# Substitutions in a minibinder against glyoxalase

The target is a glyoxalase from Alphaproteobacteria.

Target sequence: MLGTIDTIRLFVFDLKKSIPFYTDVLGNEPAFQDEDCAIFQSGTVKLMLERVLPDDADEEEMVGRFTGISFAVQDIRKAFAELQARKVQFDGRPEIQPWGGALAHFFDPDGNVLTLVQYPTPD

Starting binder: RRVTKEDLDRLLDEFAAAHPGEFDPDDANAPNEAAQGFLEWLIAQGYEVTLPLAQLIKAYNKWEYKRNR

The predicted pose of the binder on its target:
């Protein structure tokens, strides 16, 4: 059957821009990189930046999507302010959700959309 | 007048001509800053922009990468 989630792939046009961005916002250098990819360790999961060709229509379509990748934070307003100070572009301010948590979405250099999530505090 | 994806390369050429040297192609945050500036410029030119900002960022970085290869 399926094992655990091992790797999440993000598609990018230019690793020379993407590697510094993710190094800065993740706070770590890639564990591996070559001319085609860079791999960051995020807890037990690998986040893999994969270079794709802008002139290949199928590959181009994989870039600039709402990725569904969420990074849990203890204090979303603090994380938002810190990332804004690093010139990270957000799609609006943190917003409380109907289920009680808070979300804020941000863009990488290719328009891939990632998310900060703060879960409701238990009693 | 609504901006379509097919217009983006031509409009980016026009935007760049109006703003020479304003963005560093080696800066990882330049596509985000340029996309916001491009959006503001399009609105100032009288365009209606309904494309998501993510699509403008993607379009700028793709356009810039192809131009500088």
């Amino acid at each position: 059957m399926l094992g655990t989630i091992d790797t999440i792939r993000l598609f990018v046009f230019d690793l020379k821009k993407s590697i510094p961005f993710y190094t800065d916002v993740l706070g770590n250098e890639p564990a591996f990189q070559d001319e085609d990819c860079a791999i960051f360790q995020s807890g037990t999961v690998k986040l893999m930046l994969e270079r794709v060709l802008p002139d290949d229509a199928d590959e181009e379509e994989m870039v600039g999507r709402f990725t569904g990748i969420s990074f849990a934070v203890q204090d979303i307003r603090k994380a938002f302010a810190e990332l804004q100070a690093r010139k990270v572009q957000f799609d609006g301010r943190p917003e409380i959700q109907p289920w009680g948590g808070a979300l804020a979405h941000f863009f990488d250099p290719d328009g891939n959309v990632l998310t900060l999530v703060q879960y409701p505090t238990p009693d | 007048r609504r901006v379509t994806k097919e217009d983006l390369d031509r409009l980016l050429d026009e935007f760049a001509a109006a703003h020479p040297g304003e963005f560093d192609p080696d800066d990882a945050n330049a596509p985000n800053e340029a996309a916001q500036g491009f959006l503001e410029w399009l609105i100032a030119q009288g365009y209606e922009v309904t494309l998501p900002l993510a699509q403008l960022i993607k379009a700028y970085n793709k356009w810039e990468y192809k131009r500088n290869r």

All structures and binding effects described here are computed, and none has been measured.

## Leu53 to Ala, Lys62 to Glu

In the binder's third helix, Leu53, which lies against target Gln89 and Phe107, becomes Ala. Lys62, which touches target Phe13 and Pro54 and forms a salt bridge with Glu60, becomes Glu.

Relative to the starting design, this mutant probably binds far worse, and no reliable pose emerges. Ala would cover less of Phe107, and Glu could repel Glu60. The starting design remains the incumbent, the best so far.

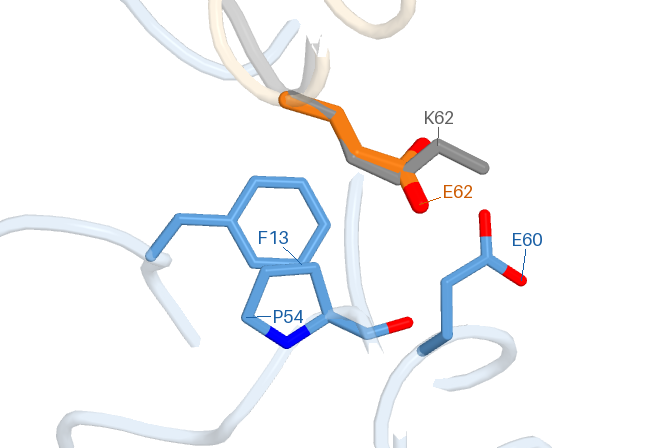
Lys62 to Glu near target Phe13, Pro54 and Glu60, with the old side chain gray, the new one orange and target residues blue. These views use one predicted model apiece and draw its polar contacts as dashes; the discussion ignores those that don't recur across predictions.

## Phe23 to Tyr, Asn32 to Thr

Binder loop residue Phe23, with no lasting target contact, becomes Tyr. Asn32, in the second helix against target Gln89, becomes Thr.

The computed verdict is strongly beneficial, and both substitutions carry forward. Tyr23 stays off the target and Thr32 still meets Gln89. Binder Tyr65 gains target Asp55, while binder Asn61 gains Phe13 but loses two hydrogen bonds. These shifts do not explain so large a gain.

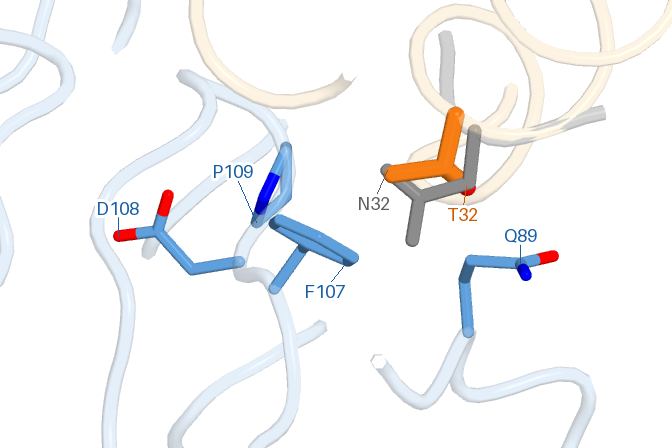
Asn32 to Thr beside target Gln89, Phe107, Asp108 and Pro109.

## Ile43 to Glu, Asn61 to Lys

Binder Ile43, off the interface in the second helix, becomes Glu. Asn61, in the third, touches target Phe13 and hydrogen-bonds to the Pro109 backbone; it becomes Lys.

This mutant is predicted to be better able to bind, and becomes the incumbent. Lys61 reaches target Asp14 and Asp110, forming a salt bridge with Asp14. That pairing may outweigh its nearness to target Lys17, though Glu43, still making no contact, could contribute indirectly.

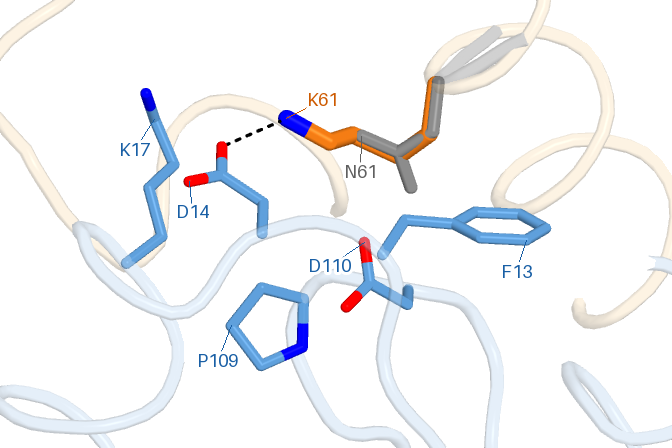
Asn61 to Lys among target Phe13, Asp14, Lys17, Pro109 and Asp110.

## Pro25 to Thr, Ala35 to Gly, Leu39 to Gln, Pro52 to Thr

Binder loop residues Pro25 and Pro52 become Thr, while second-helix Ala35 becomes Gly and Leu39 becomes Gln. Only Pro25 holds the target, through a backbone hydrogen bond to Lys17.

Predicted affinity goes up, and all four join the incumbent. Thr25 keeps that bond, the others remain off the interface, and binder Thr32 now rests on target Phe107. The binder may settle slightly differently, but no single substitution can take the credit.

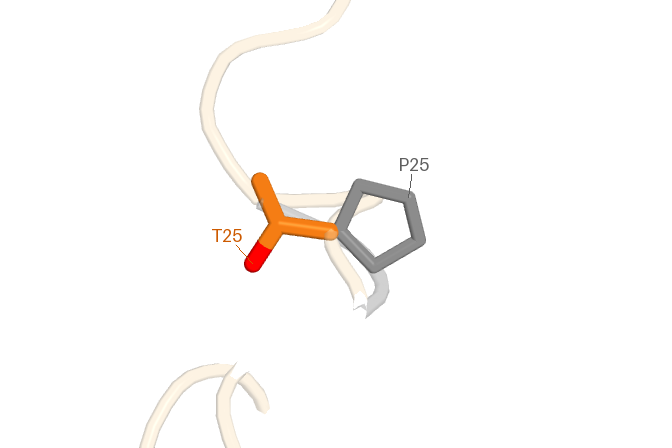
Pro25 to Thr, with no target residue near enough to be drawn.

## Lys58 to Tyr, Lys61 to Arg

Binder Lys58 lies against target Phe13, Glu60 and Val63, hydrogen-bonds to the latter two backbones and pairs with Glu60's charge. It becomes Tyr, and Lys61, the partner of target Asp14, becomes Arg.

The modelled complex appears much less stable than the incumbent. Tyr58 hydrogen-bonds to target Glu59 and Arg61 bridges both Asp14 and Asp110. However, the backbone bonds from position 58 vanish, as do both salt bridges to Glu60, which probably matters more.

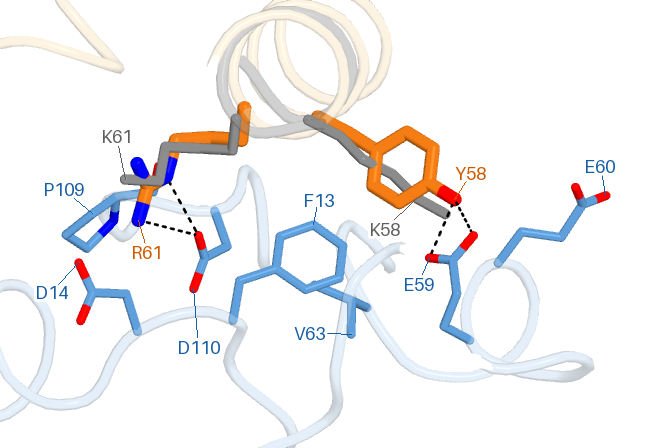
Lys58 to Tyr and Lys61 to Arg, with target residues including Asp14, Glu59, Glu60 and Asp110.

## Pro31 to Glu, Ile57 to Leu, Lys61 to Glu, Glu64 to Gln

Binder Pro31, against target Lys17 and Pro109, becomes Glu. Ile57, against target Phe107, Asp110 and Gly111, becomes Leu. Near target Asp14, Lys61 becomes Glu and Glu64 becomes Gln.

Predicted binding drops sharply, leaving no dependable pose. Glu61 would turn attraction to Asp14 into repulsion, and two nonpolar contacts are disturbed at once.

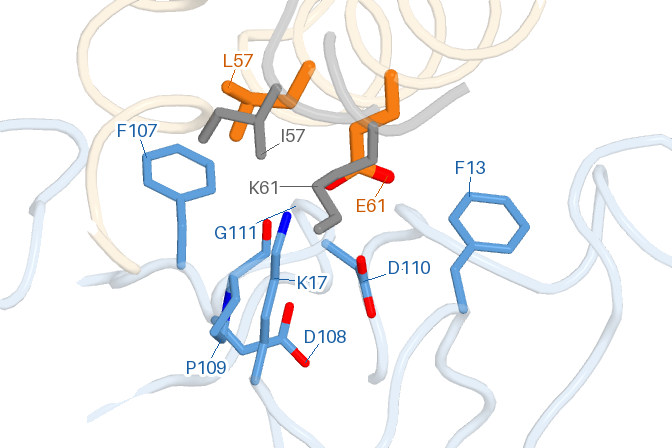
Lys61 to Glu and Ile57 to Leu, near target residues including Lys17, Phe107 and Asp110.

## Thr25 to Asp, Tyr65 to Asn

Binder Thr25, backbone-bonded to target Lys17, becomes Asp. Tyr65, lying on target Pro54 and Asp55, becomes Asn.

Relative to the incumbent, this mutant probably binds far worse. Asp25 only grazes Lys17. Asn65 keeps Pro54 and hydrogen-bonds to target Asp14, but leaves Asp55, while binder Lys58 shifts from Glu60 to Glu59. A small amide may be a poor replacement for a broad ring.

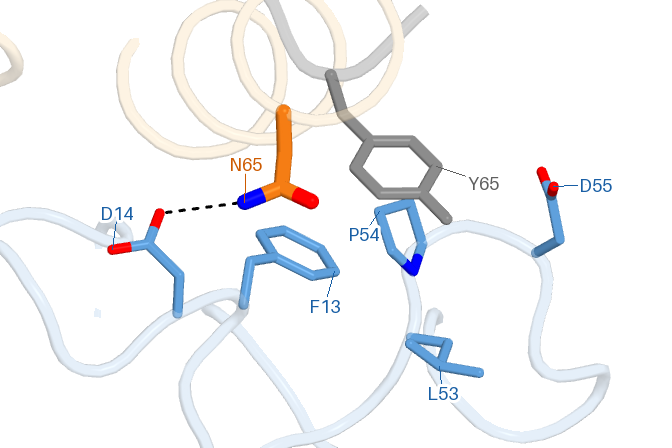
Tyr65 to Asn, with target residues including Asp14, Pro54 and Asp55.

## Leu53 to Gly, Ala54 to Leu, Tyr65 to Glu, Arg69 to Met

Binder Leu53 and Ala54, both on target Phe107, become Gly and Leu respectively. Tyr65, on target Pro54 and Asp55, becomes Glu, and Arg69, salt-bridged to Asp55, becomes Met.

The computed verdict is severely detrimental, with no trustworthy pose. Gly removes packing, Leu may crowd Phe107, and Asp55 would face an acid after losing its positive partner.

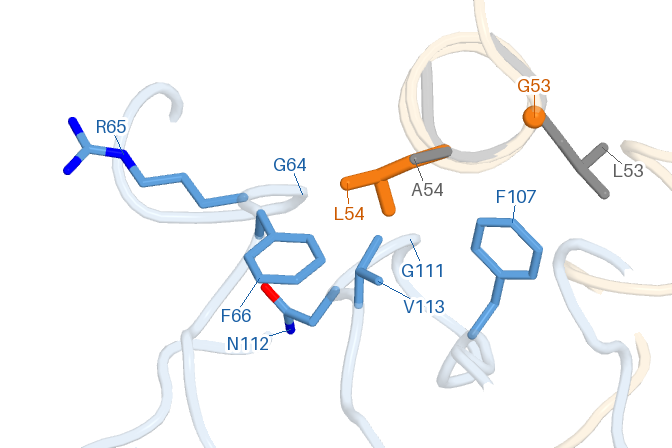
Ala54 to Leu and Leu53 to Gly laid onto the earlier pose, near target residues including Phe107, Gly111 and Val113.

## Asn29 to Ser, Thr32 to Val, Gly37 to Ala, Lys58 to Ser

Binder Asn29, which touches target Lys87 and hydrogen-bonds to the Arg86 backbone, becomes Ser, as does Lys58, the partner of target Glu60. Thr32, on target Phe107, becomes Val, and noncontacting Gly37 becomes Ala.

This mutant is predicted to be much less able to bind. Val32 touches Gln89 and Phe107, but Ser29 loses the hydrogen bond and Ser58 merely brushes the target. Serine is probably too short for either job.

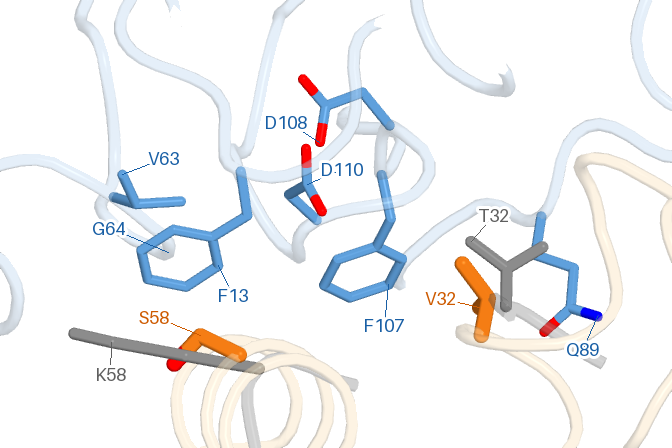
Lys58 to Ser and Thr32 to Val, with target residues including Phe13, Val63, Gln89 and Phe107.

## Thr32 to Val, Ala54 to Gly

Binder Thr32 and Ala54 both rest on target Phe107; they become Val and Gly respectively.

Predicted affinity goes down. Val32 meets target Gln89 instead, and Gly54 scarcely reaches Phe107. Less coverage of that ring is a plausible cause, and glycine may also loosen the helix.

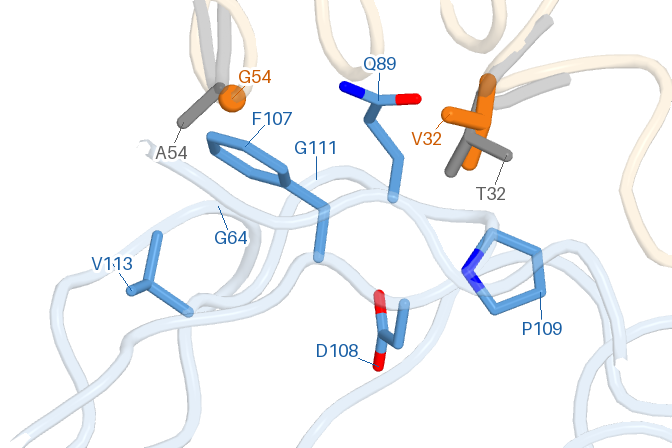
Thr32 to Val and Ala54 to Gly, near target residues including Gln89, Phe107 and Gly111.

## Asp26 to Asn, Pro31 to Ala, Ile57 to Leu, Lys62 to Arg

Binder Asp26, grazing target Lys17, becomes Asn, and Pro31, on target Lys17 and Pro109, becomes Ala. Ile57, on target Phe107, becomes Leu, and Lys62, paired with target Glu60, becomes Arg.

The modelled complex appears far less stable, and its pose is uncertain. These substitutions are chemically mild, so shape may matter, particularly at 31 and 57, which also changed together in an earlier mutant that lost its pose.

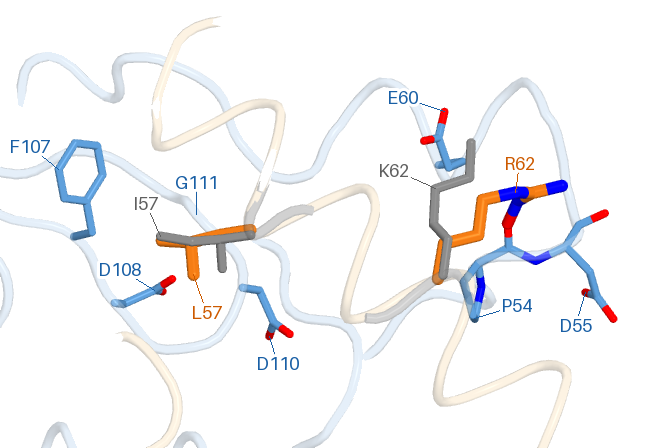
Ile57 to Leu and Lys62 to Arg, with target residues including Glu60, Phe107 and Asp110.

## Lys61 to Arg, Tyr65 to Leu

Binder Lys61, paired with target Asp14, becomes Arg. Tyr65, on target Pro54 and Asp55, becomes Leu.

Predicted binding drops. Arg61 again bridges Asp14 and Asp110, but Leu65 moves to target Phe13 and Asp14, and binder Arg69 loses Asp55. Giving up the Pro54 and Asp55 patch may cost more than the extra salt bridge returns.

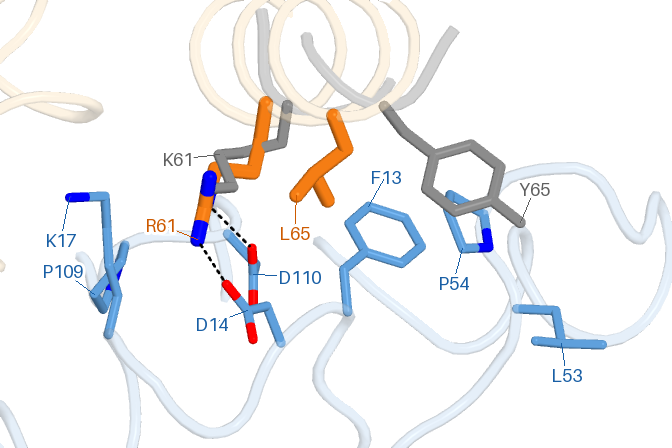
Lys61 to Arg and Tyr65 to Leu, with target residues including Phe13, Asp14, Pro54 and Asp110.

## Asn29 to Ser, Pro31 to Asp, Glu33 to Pro, Gln36 to Glu

In the binder's second helix, Asn29, bonded to the target's Arg86 backbone, becomes Ser, and Pro31, on target Lys17 and Pro109, becomes Asp. Glu33 and Gln36, grazing target Lys87 and Gln89, become Pro and Glu respectively.

This mutant probably binds far worse than the incumbent. Pro33 and Glu36 engage Gln89, but Ser29 and Asp31 lose their predecessors' contacts and binder Thr32 leaves Phe107, suggesting that the helix has slipped.

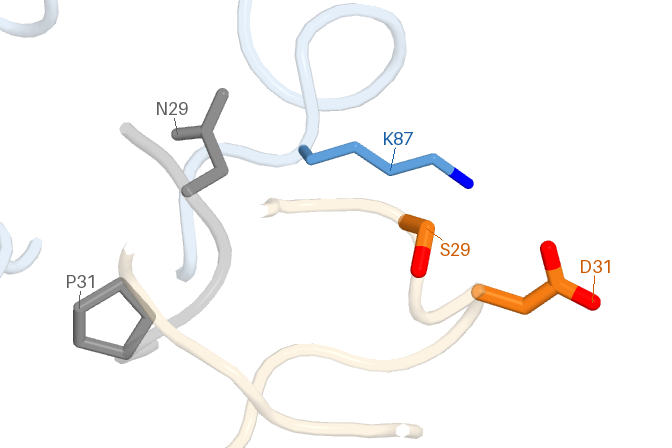
Asn29 to Ser and Pro31 to Asp near target Lys87, with the old binder laid onto the new pose.

## Ala28 to Met, Asn29 to Leu, Leu53 to Phe, Glu64 to Pro

Binder Ala28, nestled against target Lys17, Pro20 and Phe21, becomes Met. Asn29, bonded to target Arg86, becomes Leu; Leu53, on target Phe107, becomes Phe; and Glu64, near target Asp14, becomes Pro.

The computed verdict is strongly detrimental, and no convincing pose is found. The larger side chains may not fit, and proline could disrupt the third helix.

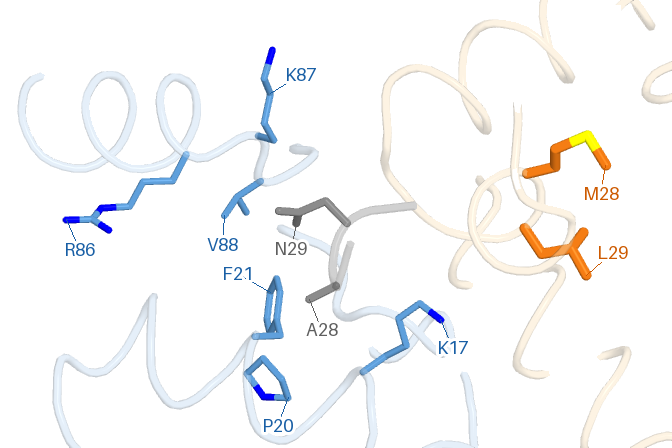
Ala28 to Met and Asn29 to Leu laid onto the earlier pose, near target residues including Pro20, Phe21 and Arg86.

## Thr32 to Asn, Gly37 to Ala

Binder Thr32, on target Phe107, reverts to Asn, and noncontacting Gly37 becomes Ala.

This mutant is predicted to be less able to bind. Asn32 touches target Gln89 and trades packing on Phe107 for a hydrogen bond to its backbone. This fits a preference for Thr, although Ala37, still off the interface, could share the blame.

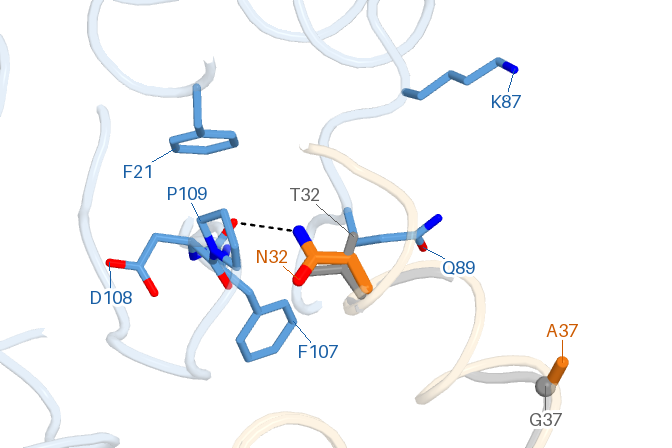
Thr32 to Asn and Gly37 to Ala, with target residues including Gln89, Phe107 and Pro109.

## Ile57 to Arg, Arg69 to Lys

Binder Ile57, against target Phe107, Asp110 and Gly111, becomes Arg. Arg69, paired with target Asp55, becomes Lys.

Predicted affinity falls steeply, with no credible pose. Lys keeps the charge at 69, so the likelier cause is a long, charged Arg in a space suited to Ile.

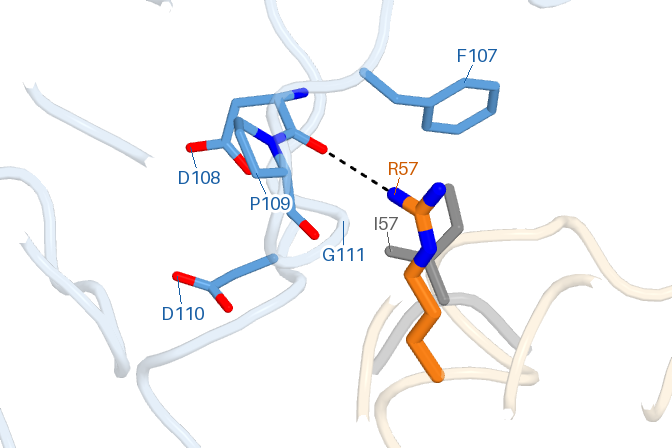
Ile57 to Arg beside target Phe107, Asp108, Pro109, Asp110 and Gly111.

## The best design

The best design is the fourth mutant, predicted to bind far better than the start. It carries Tyr23, Thr25, Thr32, Gly35, Gln39, Glu43, Thr52 and Lys61.

Final binder: RRVTKEDLDRLLDEFAAAHPGEYDTDDANAPTEAGQGFQEWLEAQGYEVTLTLAQLIKAYKKWEYKRNR

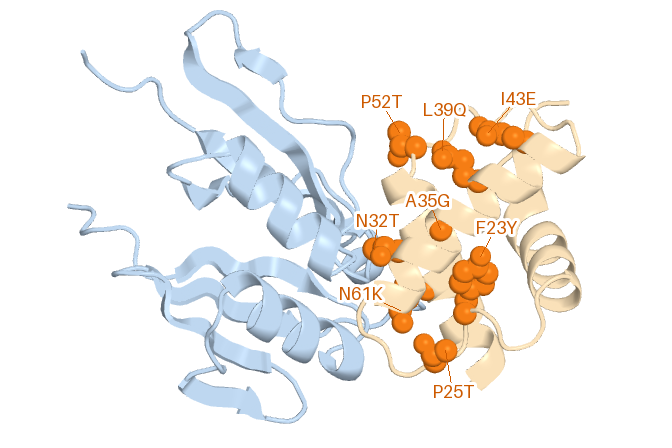
The final complex, target pale blue and binder pale orange, with side chains that differ from the start as orange spheres.

## What this target wants

The predictions favor close packing around target Phe107, supplied by binder Thr32, Leu53, Ala54 and Ile57. They also favor compact Ala28 and Pro31 beside target Lys17, and Asn29 reaching the target's Arg86 backbone.

Along the target's acidic loops and helix, they favor positive side chains: binder Lys58 and Lys62 for Glu60, Lys61 for Asp14, and Arg69 for Asp55, with Tyr65 covering target Pro54 and Asp55.

They disfavor acids facing those carboxylates, changes of size or shape around Phe107, and new contacts bought by surrendering established ones. Because every mutant combines substitutions, each preference at a single position remains an inference.